# Fitting a helix to a DNA repair methyltransferase

How does a binder grip a surface where greasy side chains sit right beside charged ones? That was the problem at this site on methylated-DNA--protein-cysteine methyltransferase from the Bacteroidota/Chlorobiota group. A loop and nearby helices offered carbon to pack against, mixed with polar groups that are costly to strip of water.

The target sequence: MGSSWRNLSTPIGWIQLEASEGFLTKLDFLGEEPKDKGHSIDDPKDEEILEKTANQLDQYFQKKIQRFDLPLNPQGTIFQQRIWKILQQIPYGHTWTYKELAVAYGDVLAIRAVGKANGANPIPIIIPCHRVIGANGHLIGYSGGLERKIALLTLEGSTLF

The starting minibinder, 80 residues long: MTLEELQAKADFLKVQIILEKAKMIVYGMGMKKARAEVAAGIRVAENRREDRRLQRKYREAKAEMERLQRELREVERAMQ

The predicted pose of the binder on its target:
């Protein structure tokens, strides 16, 4: 246990933020408006992080910031965590292919593995897995749905069509 | 509402509109695929059903986009 959460309305749908030990750990798309629009604080350090995250998401959707400044602790394998750190190097308004992500990791033969790690990102939007696209600009998938991926790329000025 | 609050609401609506347009793109791609498969004789009944489902989704997204656009115009008018 030991995690705090907050539900938040965004213009691309409701999300749930989770924090633990003063770090943001998860962002989930909820699919529908939740019945409980509140929060639960398990660790006092988490309250500040959840508030800071909500504020930066608001600023992001208002196009006032292009980068997030948040303490992140996404849970995963050492490999997944390395990929998620590399994703944070993809600039706002730009995209990388899955091959480019594999090259950045240091193993061009790892394309399928980096793609799987990209899709397993527990903190979408903030860790910019939406900025990774298929060869020739094809959109392959996104944990929040292809429509949200297109919306985020459009917002960031990365129009592919 | 203050001007700052109106601007924040307008920005929120603009992104909601982007999402509805993105939905229409995705549903349109799905309809095109389903229709091509019907024409090729592939899973015809299933693909006809999927095409009808996606048409409904597309119309719903379009209607919501238009509603949001009207709301955005009201907010912009209030800022004048």
């Amino acid at each position: 246990m030991g995690s705090s959460w907050r539900n938040l309305s965004t213009p691309i749908g409701w999300i749930q933020l989770e924090a633990s030990e003063g770090f943001l750990t998860k962002l989930d798309f909820l699919g529908e408006e939740p019945k409980d629009k509140g929060h639960s604080i398990d660790d006092p350090k988490d309250e500040e992080i959840l508030e800071k995250t909500a504020n930066q998401l608001d600023q992001y959707f208002q196009k006032k910031i292009q980068r997030f400044d948040l303490p992140l602790n996404p849970q995963g394998t050492i490999f997944q965590q390395r990929i998620w750190k590399i994703l944070q190097q993809i600039p706002y308004g730009h995209t990388w292919t899955y091959k480019e992500l594999a090259v950045a990791y240091g193993d061009v033969l790892a394309i399928r593995a980096v793609g799987k790690a990209n899709g397993a990102n527990p903190i979408p939007i903030i860790i910019p897995c939406h900025r990774v696209i298929g060869a020739n600009g094809h959109l392959i998938g996104y944990s929040g749905g292809l429509e949200r991926k297109i919306a985020l790329l459009t917002l960031e000025g990365s129009t592919l069509f | 509402m203050t001007l700052e609050e109106l601007q924040a609401k307008a920005d929120f609506l603009k992104v909601q509109i982007i999402l509805e347009k993105a939905k229409m793109i995705v549903y349109g791609m799905g309809m095109k695929k389903a229709r091509a498969e019907v024409a090729a004789g592939i899973r015809v009944a299933e693909n006809r059903r999927e095409d009808r489902r996606l048409q409904r989704k597309y119309r719903e997204a379009k209607a919501e986009m238009e509603r949001l656009q009207r709301e955005l115009r009201e907010v912009e008018r209030a800022m004048q």

Every structure and binding effect here was inferred by computation, and none was observed in an experiment. A script chose the replacements, and each candidate was built on and compared with the best design so far, which we'll call the baseline.

## A22L

We began on the binder's first helix with A22L. Ala22 rested against the target's Glu147, Ile150 and Ala151. When leucine was introduced, predicted binding declined sharply. No reliable pose emerged, probably because there was too little room for the larger side chain. Alanine stayed.

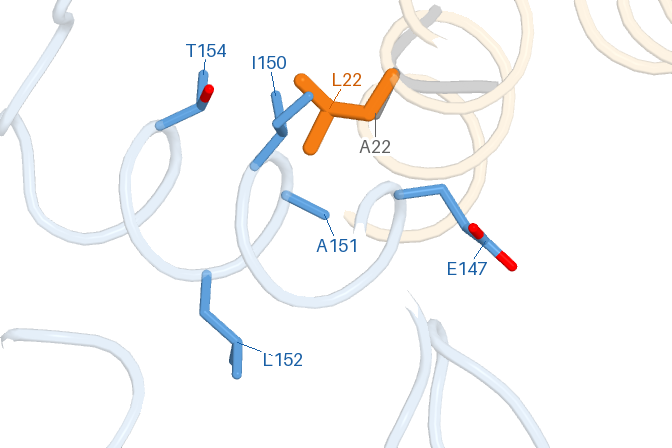
A22L laid onto the earlier pose, with the old side chain in gray, the new in orange, and target residues including Glu147, Ile150 and Ala151 in blue. Dashes in these pictures mark polar contacts in a single prediction; the text counts only contacts that most of the models share.

## F12H and L19I

The binder's Phe12 lay on target Thr10 and Pro11, while its Leu19 reached target Ile12, Glu147, Arg148 and Ala151. F12H and L19I, when placed in the baseline, shifted computed binding very unfavorably. The binder's placement became uncertain, and the pair was dropped. Histidine's polarity or isoleucine's branching near the backbone could have disturbed the packing.

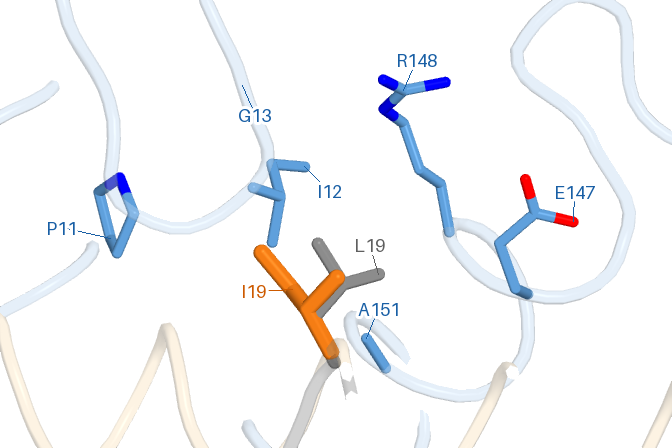
L19I laid onto the earlier pose, near target Ile12, Glu147, Arg148 and Ala151.

## A45G

Ala45, on the binder's second helix, had no lasting contact with the target. If the binder took on A45G, the prediction went, its engagement would be enhanced. Glycine made no lasting contact either, so the interface offered no explanation. This candidate became the baseline.

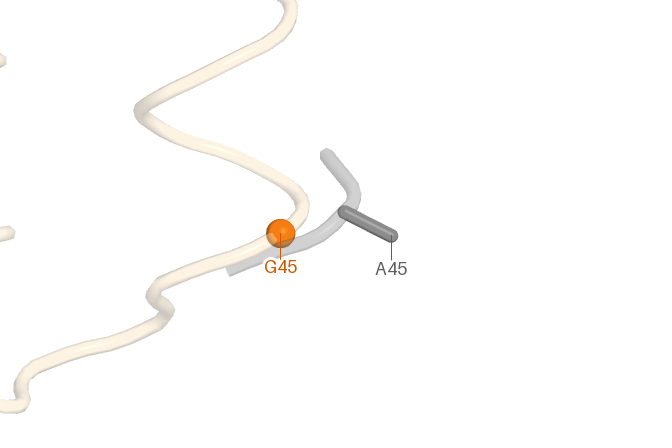
A45G, with no target residue near enough to draw.

## F12L and L19N

Next, F12L altered the ring on target Thr10 and Pro11, and L19N the leucine among target Ile12, Glu147, Arg148 and Ala151. When both were introduced, modelled binding declined steeply. The complex had no trustworthy arrangement, and neither was kept. Burying asparagine's polar amide was a plausible cost, though it was never tested alone.

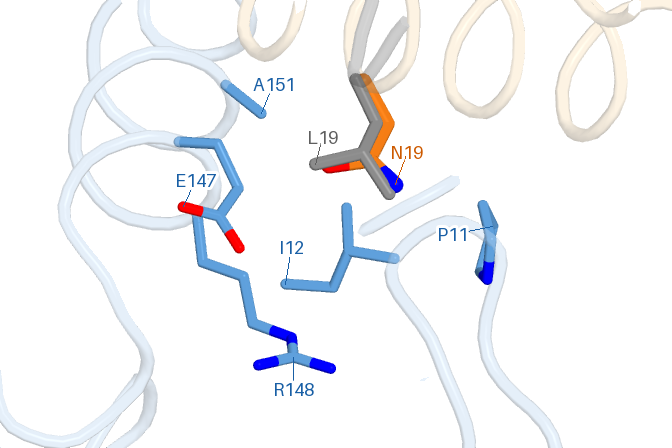
L19N beside target Pro11, Ile12, Glu147, Arg148 and Ala151.

## L19F and K23L

The binder's Leu19 still spanned target Ile12 and the helix bearing Glu147, a residue that binder Lys23 also touched. L19F and K23L, placed in the baseline, shifted predicted binding favorably.

Phe19 kept all of leucine's neighbors, Leu23 stayed on target Glu147, and the binder's Met29 gained a contact with target Leu146. Even charged side chains have carbon stems, and the new residues may have covered those better. Neither could be credited separately, and both were carried forward.

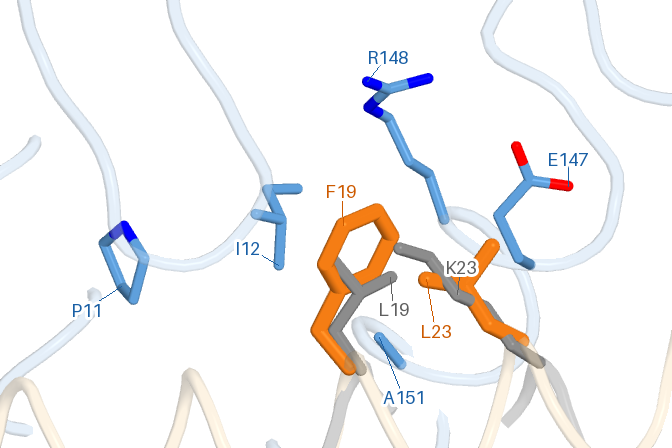
L19F and K23L with target Ile12, Glu147, Arg148 and Ala151.

## D11E and I18H

The binder's Asp11 leaned on target Gln62, and its Ile18 on target Ala151 and Thr154. With D11E and I18H, engagement was expected to be severely impaired. Glu11 still met Gln62, but His18 retained only Thr154. Farther along the binder, Ile25 lost target Ile150 and Met29 lost target Leu146. A polar ring at position 18 may have loosened the packing between the helices, although glutamate could have contributed. The baseline stood.

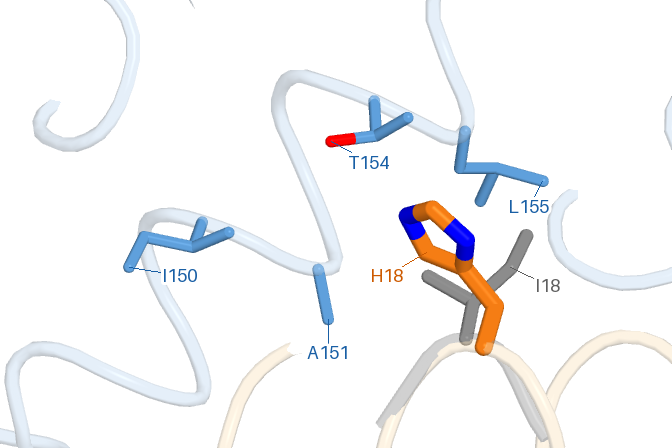
I18H near target Ile150, Ala151, Thr154 and Leu155.

## D11T and L23H

This candidate carried D11T, where aspartate touched target Gln62, and L23H, where leucine touched target Glu147. When they entered the baseline, computed binding held roughly steady. Both new residues kept those partners, while binder Met29 slipped off target Leu146. The two positions seemed to allow some variety, but the pair was not adopted.

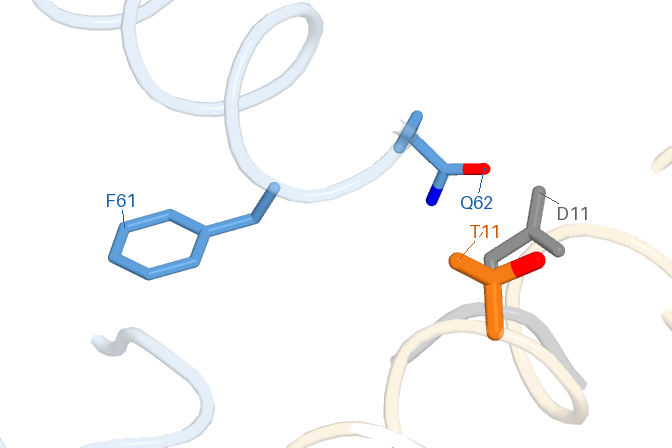
D11T beside target Phe61 and Gln62.

## A8Y and I25M

The binder's Ala8 only grazed target Gln62, and its Ile25 sat against target Ile150. A8Y and I25M together left predicted binding about where it was.

Tyr8 hydrogen-bonded to target Asp58 and packed against both Asp58 and Gln62, while Met25 kept Ile150. However, binder Ala22 and Met29 lost target Ala151 and Leu146, respectively. Gains at one end perhaps cancelled losses at the other, and the baseline was unchanged.

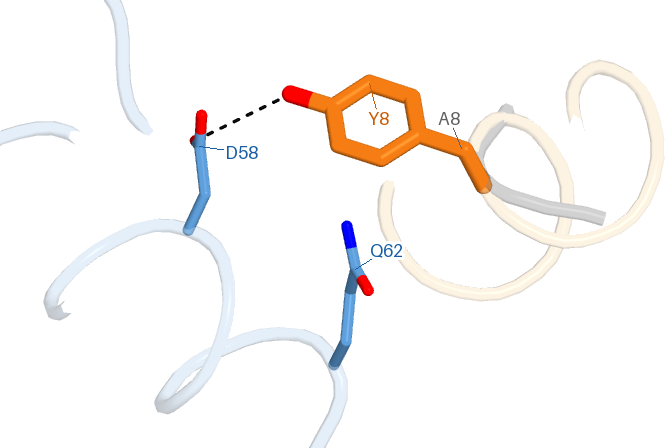
A8Y with target Asp58 and Gln62.

## Q16I

The binder's Gln16 lay against Pro11 in the target's loop. If the binder took on Q16I, its engagement was predicted to be greatly impaired. Ile16 still touched Pro11, so the contacts did not explain the drop. Perhaps this spot suited a flexible chain with a polar tip. Glutamine remained.

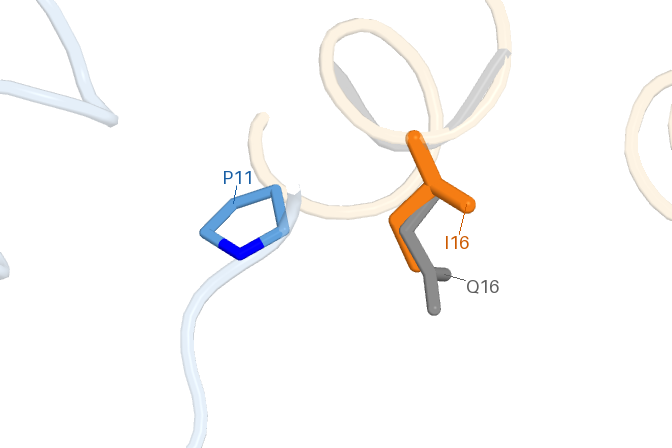
Q16I next to target Pro11.

## V15D and F19W

Binder Val15 nestled against target Pro11 and Phe61, and binder Phe19 against target Ile12, Glu147, Arg148 and Ala151. When V15D and F19W were introduced, modelled binding fell a long way. No convincing pose was found, and both were discarded. A charge among nonpolar neighbors, an oversized ring, or both might have been responsible.

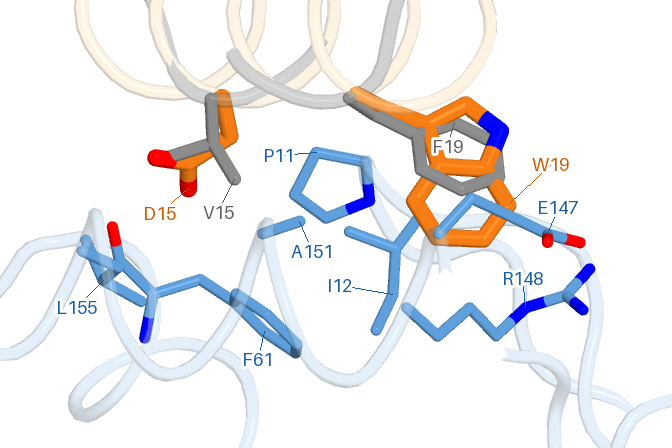
V15D and F19W laid onto the earlier pose, near target Pro11, Ile12, Phe61 and Arg148.

## F19Y

F19Y added just a hydroxyl to the binder's ring between target Ile12 and Arg148. Placed in the baseline, it shifted computed binding strongly for the worse. The binder could no longer be positioned with confidence, suggesting that the hydroxyl found either no space or no hydrogen-bonding partner. Phenylalanine was retained.

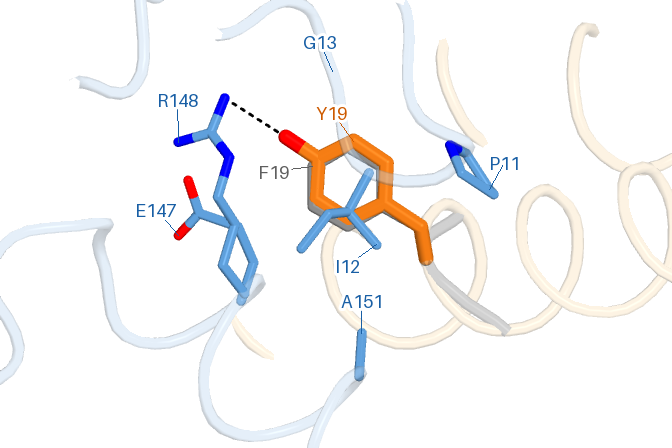
F19Y among target Pro11, Ile12, Gly13, Glu147, Arg148 and Ala151.

## L23F

The binder's Leu23 rested on target Glu147. With L23F, engagement was expected to be much weaker. Phe23 reached the same partner, leaving no lost contact to blame, though a large, wholly nonpolar ring may have fitted poorly beside the glutamate. Leucine stayed.

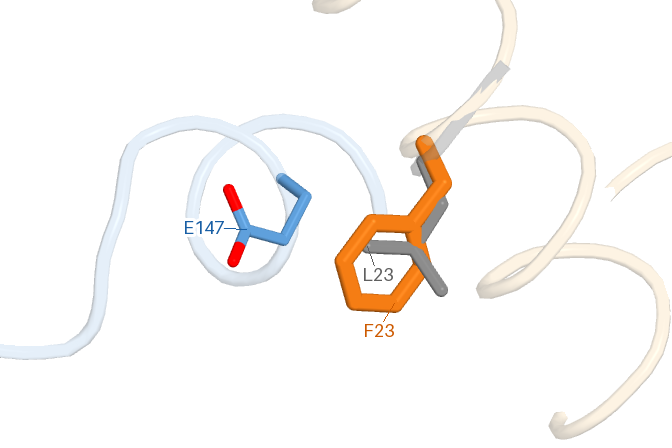
L23F beside target Glu147.

## D11A and Q16R

We returned to binder Asp11, on target Gln62, and binder Gln16, on target Pro11. When D11A and Q16R were introduced, predicted binding improved. Ala11 and Arg16 kept the same partners. Removing an acid and adding a base may have suited a surface bearing target Asp58 and Glu147, although neither residue formed a salt bridge. The pair joined the baseline, with their individual shares unresolved.

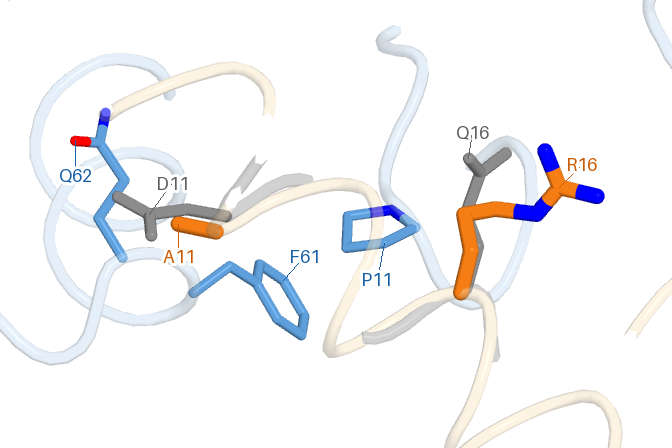
D11A and Q16R with target Pro11, Phe61 and Gln62.

## R16Y and L23M

Binder Arg16 now covered target Pro11, and binder Leu23 still met target Glu147. R16Y and L23M, placed in this baseline, shifted modelled binding very unfavorably. Both contacts persisted, but the binder's Phe12 left target Thr10 and picked up target Asp58, Phe61 and Gln62. Those extra neighbors may have reflected a displaced fit. Neither replacement was kept.

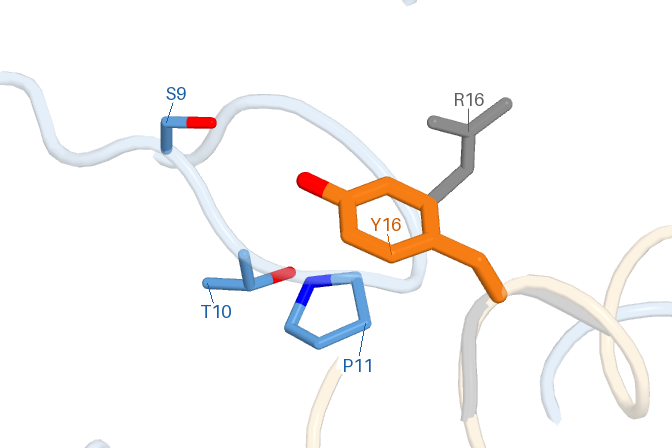
R16Y near target Ser9, Thr10 and Pro11.

## F12L and M29F

The binder's Phe12 lay over target Thr10 and Pro11, and its Met29 touched target Leu146. If the binder took on F12L and M29F, its engagement was predicted to be largely preserved. Leu12 met target Pro11, Phe61 and Gln62, Phe29 had no consistent partner, and binder Ile25 lost target Ile150. The pair was not adopted, but leucine's apparent acceptability pointed to L19N as the likelier problem in the earlier pairing.

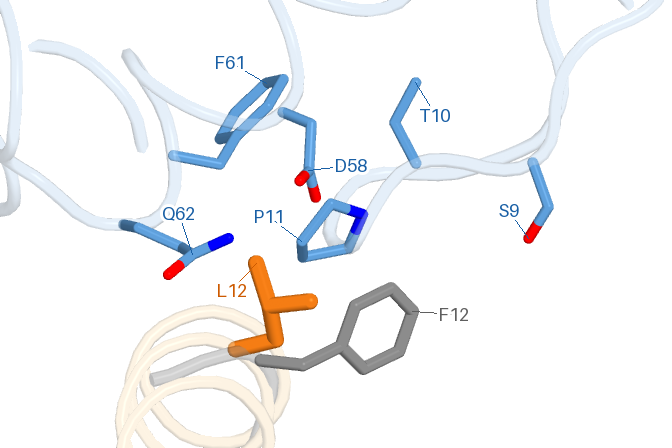
F12L with target Thr10, Pro11, Phe61 and Gln62.

## D11A, Q16R, L19F, K23L and A45G together

The best design overall carried these five replacements. It had a confidently modelled interface and was predicted to bind far better than the start.

Its sequence: MTLEELQAKAAFLKVRIIFEKALMIVYGMGMKKARAEVAAGIRVGENRREDRRLQRKYREAKAEMERLQRELREVERAMQ

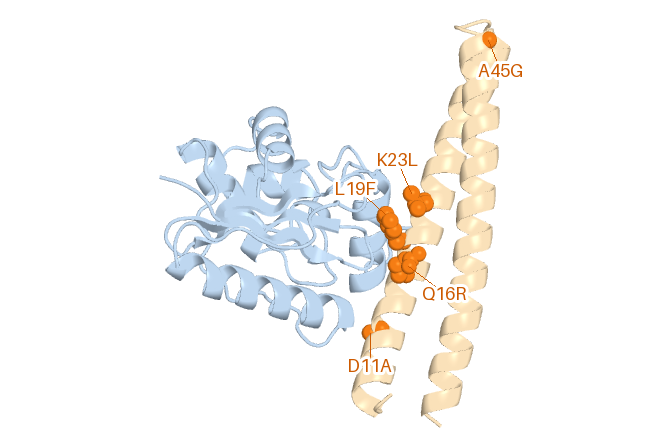
The whole final complex, with the target in pale blue, the binder in pale orange and side chains that differ from the start as orange spheres.

So what did this target want? The predictions favored one binder helix with a nonpolar center: Val15 against target Pro11 and Phe61, Ile18 against Ala151 and Thr154, Phe19 among Ile12, Glu147 and Arg148, and a small Ala22 close to the target's helix. Binder Leu23, Ile25, Val26 and Met29 extended that face over target Leu146, Glu147 and Ile150. Toward the other end, they favored a small Ala11 paired with a long, polar-tipped Arg16, and accepted phenylalanine or leucine at binder position 12.

They argued most directly against bulk at binder position 22, a ring hydroxyl at 19, isoleucine at 16 and phenylalanine at 23. Less certainly, because those replacements came in pairs, they also discouraged charged or polar side chains at 15 and 18, and isoleucine, asparagine or tryptophan at 19.